Target: tRNA/rRNA methyltransferase SpoU type domain-containing protein, from the Bacteroidota/Chlorobiota group: MPPHPLVVVAHDIRSAHNVGSIFRTADCAGLAGVVLAGFTATPDHRGVAKTALGAEDAVPWRHVEDVHTAVADLRAEGYTIAALERMPEAVEPPSVPASAFPLALVLGNEVHGVPADVLAEADLVVGLPQYGVKASLNVSVAFGVAAYGLVARARAVLGSG
Starting design, an 89-residue minibinder: MTTKEKYAGYSQEKIKAKLKEMVKNVSKYSQDSEEVNEAFYFVKDFFHKLSEEDKQEILDYAEYVAENQDDPGGNAENLYYYIKAKKEQ

Predicted complex (target, then binder):
């Protein structure tokens, strides 16, 4: 099966465990690639390899030191840039327009989220509804929910088989 | 306040000392703590300012800590690999 028209940009993800989880989701959801940006660990880190369980061999990936360079490169490749954040203007995955695919989804730091200057470059913000009152989701969990939602959306609006 | 702003003006000597302190202590905090997060941004923003000799000393110390401390969240190992990657750039 050709990959879905979705890539993930994991920016400044500190935990090797979270990175491995992101790889597993990217593989399972059939994403076209993983961009590891900033201080995000690569599969050379044994904790990433241990957690990714071979997904790092199945999904294309690259590391880019500067997230703004990563965004620019993806734009040149034809990707719409989306940030995964909790914001009033965020679009939930089922409501993402067909014109937003292919889509690059930027994840942010475990503590600080997606930086304001990256948010300013994004074409849209994708968000998950918060029905609870306390904690936000862990970034890798939020990505899992968003990725499958976006894949389902892409399949519905683009006719992918 | 960003890490870059907080530690602006640190001499190479102060950068080295602070980074050694951060490397020593990261395993004491939860994975999602501000303290661990600050250590990564400190490496990102200040490690390049160290001499090559001091970069190697910090890398060696980070490796020693990762191998010899209890590190249940993987913080010391994660920081060691980032320092290693940064040194190789």
């Amino acid at each position: 099966m050709p990959p879905h028209p979705l890539v993930v940009v994991a920016h400044d993800i500190r935990s090797a465990h979270n990175v491995g989880s992101i790889f597993r989701t990217a593989d399972c959801a059939g994403l076209a690639g993983v961009v590891l940006a900033g201080f995000t660990a690569t599969p050379d880190h044994r904790g990433v390899a241990k957690t990714a369980l071979g997904a790092e061999d199945a999904v294309p990936w690259r590391h880019v030191e500067d997230v703004h360079t990563a965004v620019a490169d993806l734009r040149a490749e034809g990707y719409t840039i989306a940030a995964l954040e909790r914001m009033p203007e965020a679009v939930e995955p089922p409501s993402v327009p067909a014109s937003a695919f292919p889509l690059a989804l930027v994840l942010g730091n475990e503590v600080h989220g997606v930086p304001a200057d990256v948010l300013a470059e994004a074409d849209l913000v994708v968000g998950l509804p918060q029905y609870g009152v306390k904690a936000s989701l862990n970034v890798s969990v939020a990505f899992g929910v968003a990725a499958y939602g976006l894949v389902a959306r892409a399949r519905a609006v683009l006719g992918s088989g | 306040m960003t890490t870059k702003e907080k530690y602006a003006g640190y001499s190479q000597e102060k950068i080295k000392a602070k980074l050694k302190e951060m490397v020593k202590n990261v395993s004491k905090y939860s994975q999602d703590s501000e303290e661990v997060n600050e250590a990564f941004y400190f490496v990102k923003d200040f490690f390049h300012k160290l001499s090559e000799e001091d970069k190697q000393e910090i890398l060696d110390y980070a490796e020693y800590v990762a191998e010899n401390q209890d590190d249940p969240g993987g913080n010391a190992e994660n920081l060691y690999y980032y320092i290693k990657a940064k040194k190789e750039q």

The structures below, and every statement about better or worse binding, were computed with a structure prediction model; none of it was measured in a laboratory.

## Variant 1: positions 22, 30, 44 and 78

The first variant carried four swaps in the binder: M22->F in helix 2, S30->L in a loop, K44->H in helix 3 and N78->D in helix 5. It was more likely to bind, by the model, than the starting design, so all four were carried forward into the current lead.

Position 78 changed most at the interface. N78 had a hydrogen bond to the target's H45. D78 kept that bond and added a salt bridge with the target's R14 and a hydrogen bond to the backbone of A16. A negative side chain suits a spot beside an arginine, which probably helped. At position 44, the lysine's salt bridge with the target's D12 was lost, and H44 came only loosely near E65. Positions 22 and 30 had no steady target contact before or after. Since the four swaps came together, the gain cannot be assigned to D78 alone.

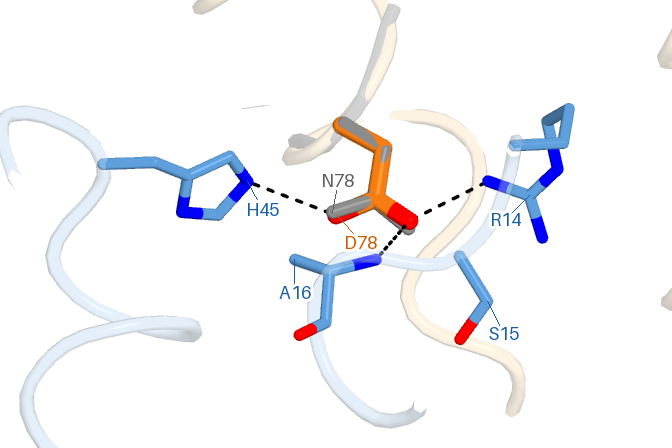
Close-up of N78->D, with the old side chain in gray, the new one in orange and the target's R14, S15, A16 and H45 in blue. Throughout, dashed lines are the polar contacts of just the one model drawn; the text follows the consensus of the predictions, so the two can differ.

## Variant 2: positions 40, 77, 78 and 81

Here the swaps were F40->E in helix 3, with E77->Y, D78->L and Y81->E in helix 5. The variant was far less likely to bind, by the model, and the current lead stayed as it was.

In the lead, F40 lay against the target's R14 and F39, while E77 formed a salt bridge with R46 and also touched H45. D78 held R14, A16 and H45, and Y81 rested on H45 and R46. The model gave no dependable placement for the variant, so its new contacts cannot be read. One likely problem is the loss of negative charge at 77 and 78, which had faced two target arginines. Four swaps at once leave the share of each unknown.

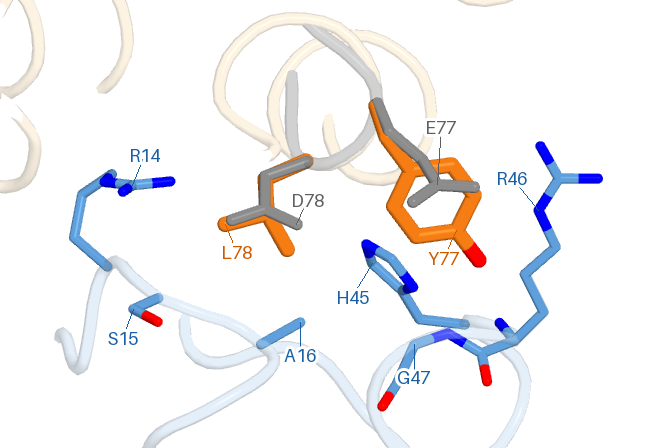
Close-up of E77->Y and D78->L, with the variant laid onto the earlier design's pose, near the target's R14, S15, A16, H45, R46 and G47.

## Variant 3: positions 40 and 41

Two neighbors in helix 3 changed: F40->Y and Y41->L. This pair was predicted to impair binding severely, and neither swap was kept.

F40 had covered the target's R14 and F39, and Y41 had sat against F39 and H112. No trustworthy pose came back for the variant. Y41->L removed an aromatic ring that had met two aromatic target residues, a plausible cost. F40->Y added a polar hydroxyl to a side chain resting partly on a phenylalanine, but the pair does not show which change mattered more.

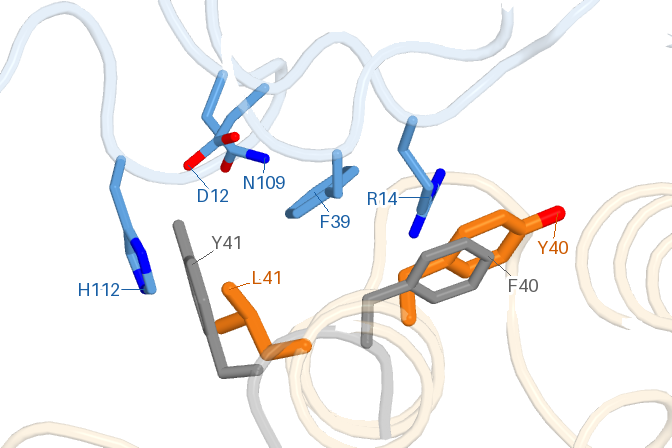
Close-up of F40->Y and Y41->L, with the target's D12, R14, F39, N109 and H112.

## Variant 4: positions 77 and 78

Next came E77->D and D78->S, side by side in helix 5. By the model, the variant was far less likely to bind than the current lead, which remained unchanged.

The lead's E77 paired with the target's R46 and touched H45; its D78 paired with R14 and bonded to H45 and the backbone of A16. E77->D kept the negative charge on a shorter side chain, whereas D78->S gave the charge up. Serine can still form hydrogen bonds but cannot make a salt bridge with R14, which may be part of the trouble. The variant's own position at the site was too uncertain to show what replaced the old contacts.

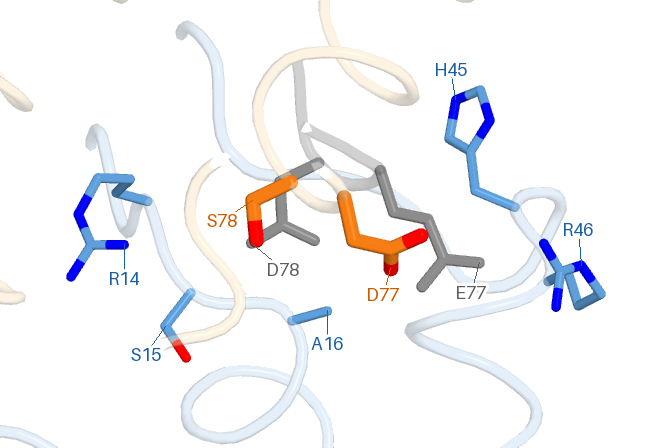
Close-up of E77->D and D78->S, with the target's R14, S15, A16, H45 and R46.

## Variant 5: positions 40 and 75

This variant combined F40->Y in helix 3 with N75->D in helix 5. Binding was predicted to be strongly impaired, and the lead was retained.

F40 had rested on the target's R14 and F39, and N75 had a hydrogen bond to R14. Simple charge reasoning would not have ruled out an aspartate near that arginine, and the contacts do not explain the size of the drop. The model again offered no reliable pose. F40->Y had now appeared in two poorly ranked variants, each time with a partner, so the evidence against it was suggestive rather than clean.

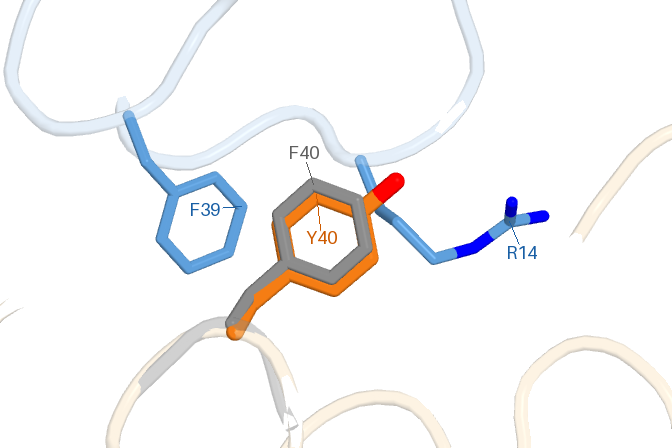
Close-up of F40->Y, with the target's R14 and F39.

## Variant 6: positions 12, 24 and 82

The swaps were Q12->R and K24->S in helix 2, and Y82->L in helix 5. Together they were predicted to improve binding, and all three joined the current lead.

Only position 82 touched the target. Y82 had lain against F39, and L82 did the same without the tyrosine's polar hydroxyl. A purely nonpolar side chain is a reasonable match for that phenylalanine. Elsewhere, the binder's D32 regained its salt bridge with R14, N37 touched V111 and H44 touched F39. Positions 12 and 24 had no steady target contact, so any part they played is not visible at the interface.

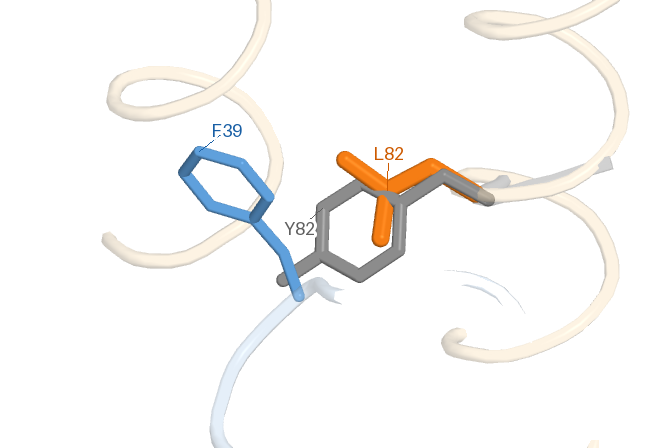
Close-up of Y82->L, with the target's F39.

## Variant 7: positions 14 and 45

K14->Q in helix 2 was paired with D45->Y in helix 3. The model rated this variant more likely to bind, and both swaps were carried forward.

Neither position had a steady contact with the target, before or after. The one listed gain was a hydrogen bond from the binder's unchanged Y41 to the target's D12. The contacts do not show how the two swaps would have produced it, so the improvement is best left unexplained.

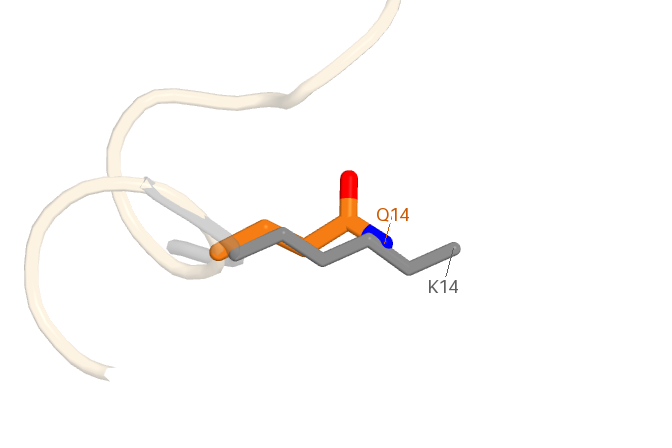
Close-up of K14->Q, where no target residue is close enough to be drawn.

## Variant 8: positions 32, 37 and 40

Three swaps were made: D32->Y in a loop, with N37->Q and F40->D in helix 3. The variant was far less likely to bind, by the model, and the lead carried on unaltered.

D32 had a salt bridge with the target's R14, although it also sat close to the like-charged E110. N37 had a hydrogen bond to N109 and touched V111, and F40 covered R14 and F39. F40->D put a charge where a nonpolar ring had met F39, a likely mismatch. N37->Q kept the same amide group on a longer side chain. With no dependable pose and three swaps, the loss cannot be divided among them.

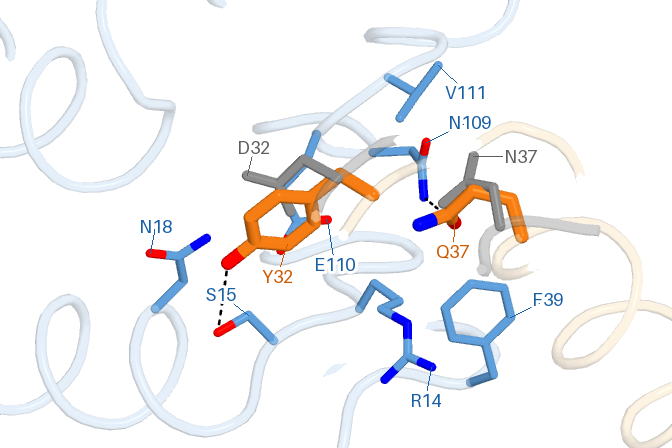
Close-up of D32->Y and N37->Q, with the target's R14, S15, N18, F39, N109, E110 and V111.

## Variant 9: positions 24, 44, 73 and 82

This set held S24->K in helix 2, H44->K in helix 3, G73->N in a loop and L82->Y in helix 5. It was predicted to impair binding, and the current lead was kept.

Three of these swaps restored residues from the starting design. K44 recovered its salt bridge with the target's D12 and still touched F39, but the contact H44 had made with G38 was gone. Y82 lay on F39, as L82 had. Meanwhile D32 lost its salt bridge with R14, and Y41 lost its hydrogen bond to D12. The new salt bridge evidently did not make up for the rest of the set. Positions 24 and 73 made no steady contact.

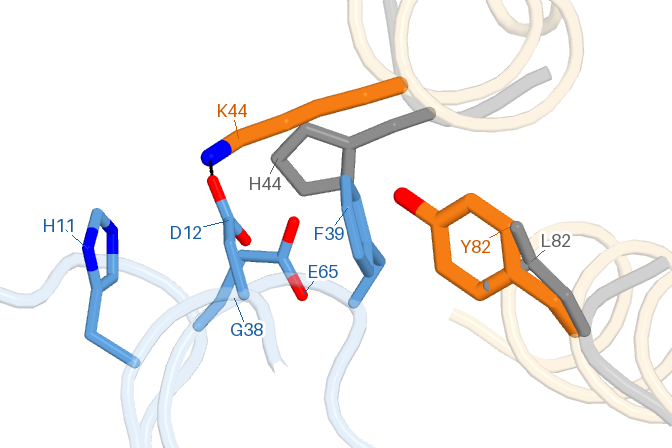
Close-up of H44->K and L82->Y, with the target's H11, D12, G38, F39 and E65.

## Variant 10: positions 32 and 81

The loop swap D32->H was combined with Y81->H in helix 5. By the model, the variant was less likely to bind, and the lead did not change.

D32 had paired with the target's R14, while H32 had no steady contact. Y81 had touched both H45 and R46, but H81 kept only H45. The unchanged D78 also lost its salt bridge with R14. Losing a negative charge near that arginine is a plausible reason for the decline, though the smaller contact at 81 could have contributed.

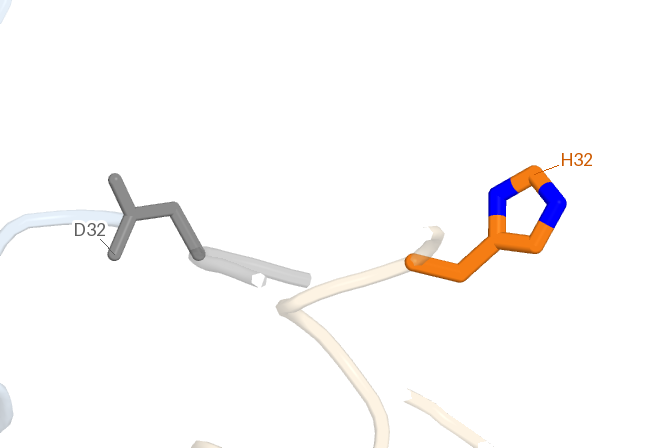
Close-up of D32->H, with the old binder laid onto the new pose and no target residue close enough to be drawn.

## Variant 11: positions 34, 78 and 81

E34->T in helix 3 was joined by D78->E and Y81->R in helix 5. The set was predicted to impair binding severely, so the lead stood.

E34 had bonded to the target's H112 and touched V111; T34 had no steady contact. E78 kept the salt bridge with R14 but not the hydrogen bonds to H45 and the backbone of A16. R81 still touched H45, yet it brought a positive charge close to R46, where repulsion is likely. The result also carries a caution about D78: a matching charge on a longer side chain did not preserve all its contacts.

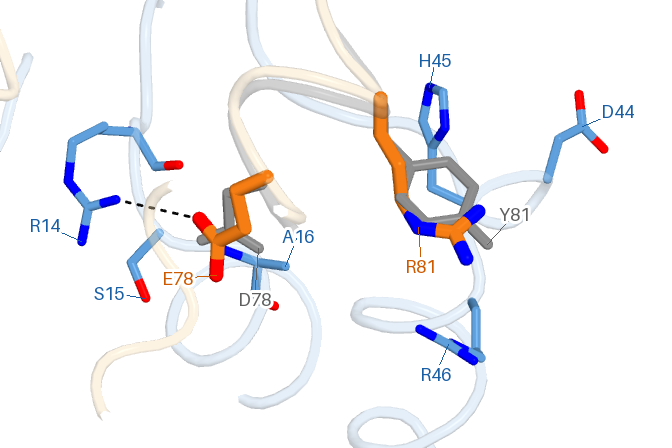
Close-up of D78->E and Y81->R, with the target's R14, S15, A16, D44, H45 and R46.

## Variant 12: positions 40 and 44

Two helix 3 swaps were tested together: F40->M and H44->F. The variant was more likely to bind, by the model, and both became part of the current lead.

M40 rested on the target's R14 and F39, just as F40 had. F44 kept the contacts of H44 with G38 and F39 and added one with E65. An aromatic, nonpolar side chain fits well beside F39, which may account for some of the gain. Other contacts were lost, including Y41's hydrogen bond to D12, so the improvement did not come from a longer list of polar bonds.

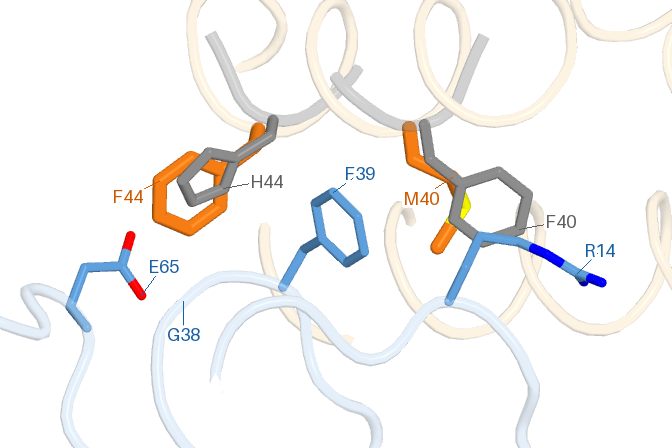
Close-up of F40->M and H44->F, with the target's R14, G38, F39 and E65.

## Variant 13: positions 33, 36, 77 and 78

The swaps were S33->W in a loop, V36->Q in helix 3, and E77->Q and D78->E in helix 5. Binding was predicted to be greatly impaired, and none of the four was kept.

S33 had only grazed the target's V111, and V36 had lain against R14. E77 paired with R46, and D78 with R14. E77->Q is an instructive change: it kept a similar size but removed the charge that R46 had been matched with, a likely cost. The model could not place the variant dependably, and the other three swaps may have mattered as well.

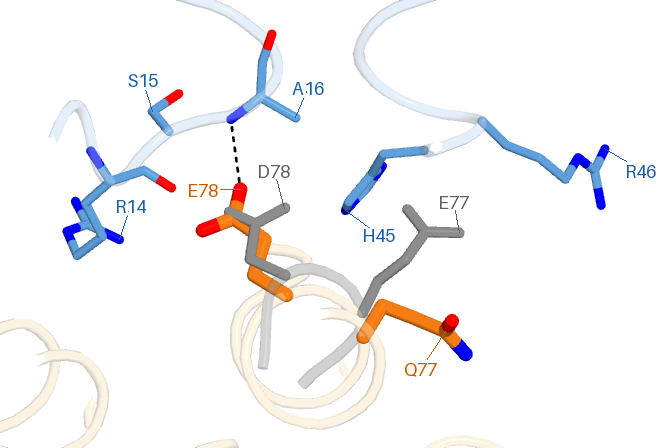
Close-up of E77->Q and D78->E, with the target's R14, S15, A16, H45 and R46.

## Variant 14: positions 33, 40 and 81

This variant held S33->T in a loop, M40->A in helix 3 and Y81->F in helix 5. It was far less likely to bind, by the model, and the lead was left in place.

The direct contacts looked much the same: T33 still grazed the target's V111, A40 still touched R14 and F39, and F81 still lay against H45 and R46. D78 even regained its bond to the backbone of A16, although D32 lost its salt bridge with R14. Alanine offers much less nonpolar surface than methionine, which may have weakened the cover over F39. The listed contacts alone do not account for so large a fall.

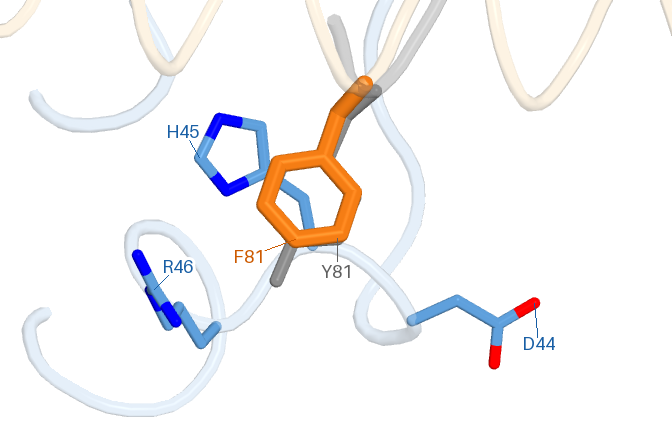
Close-up of Y81->F, with the target's D44, H45 and R46.

## Variant 15: positions 37, 77, 82 and 86

N37->H in helix 3 came with three helix 5 swaps: E77->F, L82->R and K86->Y. The model predicted much poorer binding, and the lead was unchanged.

In the lead, N37 bonded to the target's N109, E77 paired with R46, L82 lay on F39 and K86 paired with E65. E77->F and K86->Y each removed a charge from a salt bridge, which probably hurt. L82->R also put a charge on a nonpolar contact. No reliable pose was available to rank these possible faults.

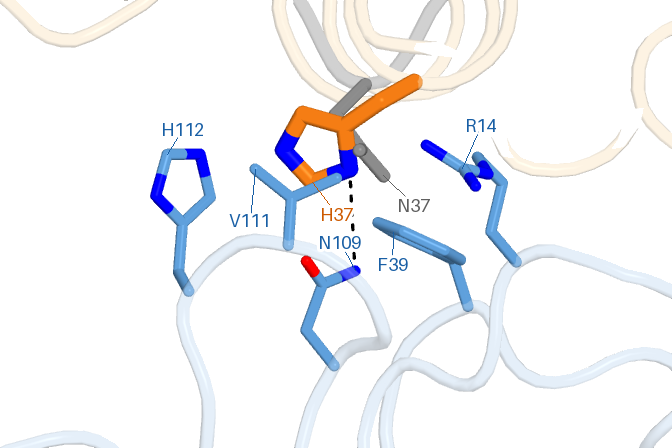
Close-up of N37->H, with the target's R14, F39, N109, V111 and H112.

## Variant 16: positions 37 and 44

Both swaps sat in helix 3: N37->D and F44->Y. Although each was small, the pair was predicted to impair binding severely, and the lead was kept.

D37 bonded to the target's N109 and H112 and touched V111. Y44 kept F44's contacts with G38, F39 and E65 and added hydrogen bonds to E65, one of them to its backbone. Y41 also regained its bond to D12. On paper the interface had gained contacts, so they do not explain the outcome. The lesson is that counting hydrogen bonds can mislead.

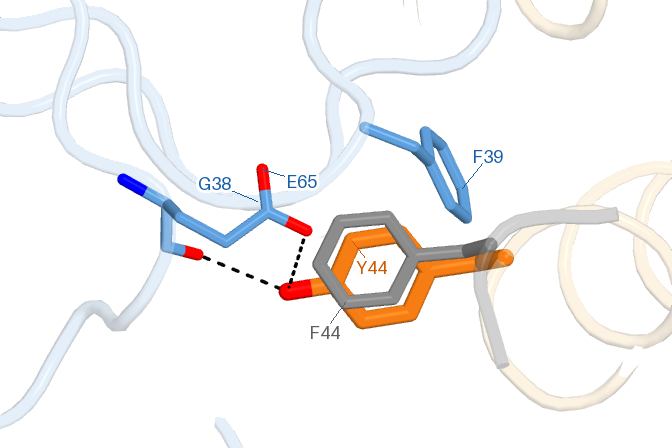
Close-up of F44->Y, with the target's G38, F39 and E65.

## Variant 17: positions 41 and 77

The last variant paired Y41->M in helix 3 with E77->R in helix 5. It was far less likely to bind, by the model, and the lead remained as it was.

M41 still lay against the target's F39, as Y41 had. R77 touched H45 but lost the salt bridge with R46, and Y81 lost its contact with R46 too. Placing a positive side chain where a negative one had met an arginine is the likeliest fault, although Y41->M was not tested apart from it.

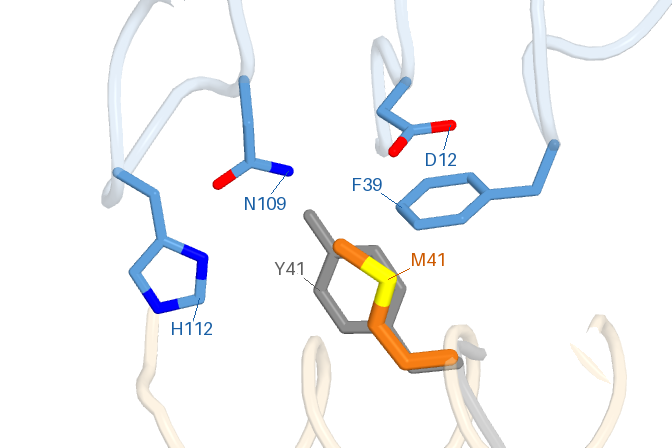
Close-up of Y41->M, with the target's D12, F39, N109 and H112.

The overall best was therefore the lead set by variant 12, which the model rated far more likely to bind than the starting design.

Final design: MTTKEKYAGYSREQIKAKLKEFVSNVSKYLQDSEEVNEAMYFVFYFFHKLSEEDKQEILDYAEYVAENQDDPGGNAEDLYYLIKAKKEQ

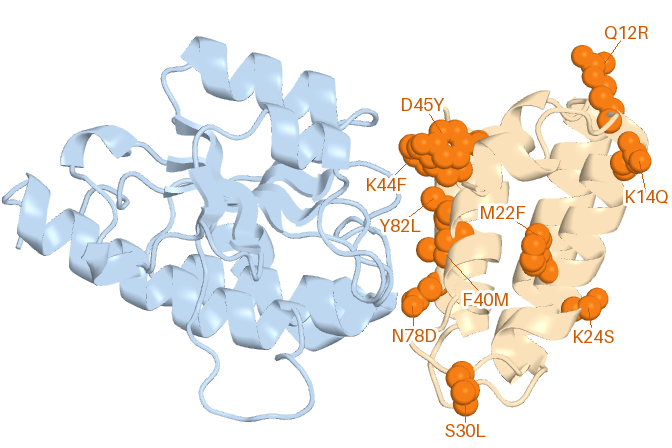
The whole final complex, with the target in pale blue, the binder in pale orange and the side chains that differ from the start as orange spheres.

## What this target wants from a binder

Every variant combined swaps, so these lessons describe what the predictions favor, not proven effects of single residues.

The clearest need is negative charge facing the target's two arginines. The predictions favor aspartate at 32 and 78 near R14, and glutamate at 77 near R46. Every replacement tried at 77, and every one tried for D78, fell in a losing set, including those that kept the charge but changed the length. Nearby, N75 bonds to R14, and its one replacement also lost.

The second need is a nonpolar surface around the target's F39. Methionine at 40, phenylalanine at 44 and leucine at 82 all arrived in winning sets. Charged residues at 40 or 82, alanine at 40, and a return to lysine at 44 or tyrosine at 82 all came in losing ones. Tyrosine is best kept at 41, beside F39, and at 81, beside H45 and R46; no substitute at either position was in a winning set.

At the edges, the predictions favor keeping N37 for N109, E34 for H112 and K86 for E65. Avoid positive charge near R46, and be wary of swaps that look conservative or add hydrogen bonds, since several such sets were predicted to bind far worse.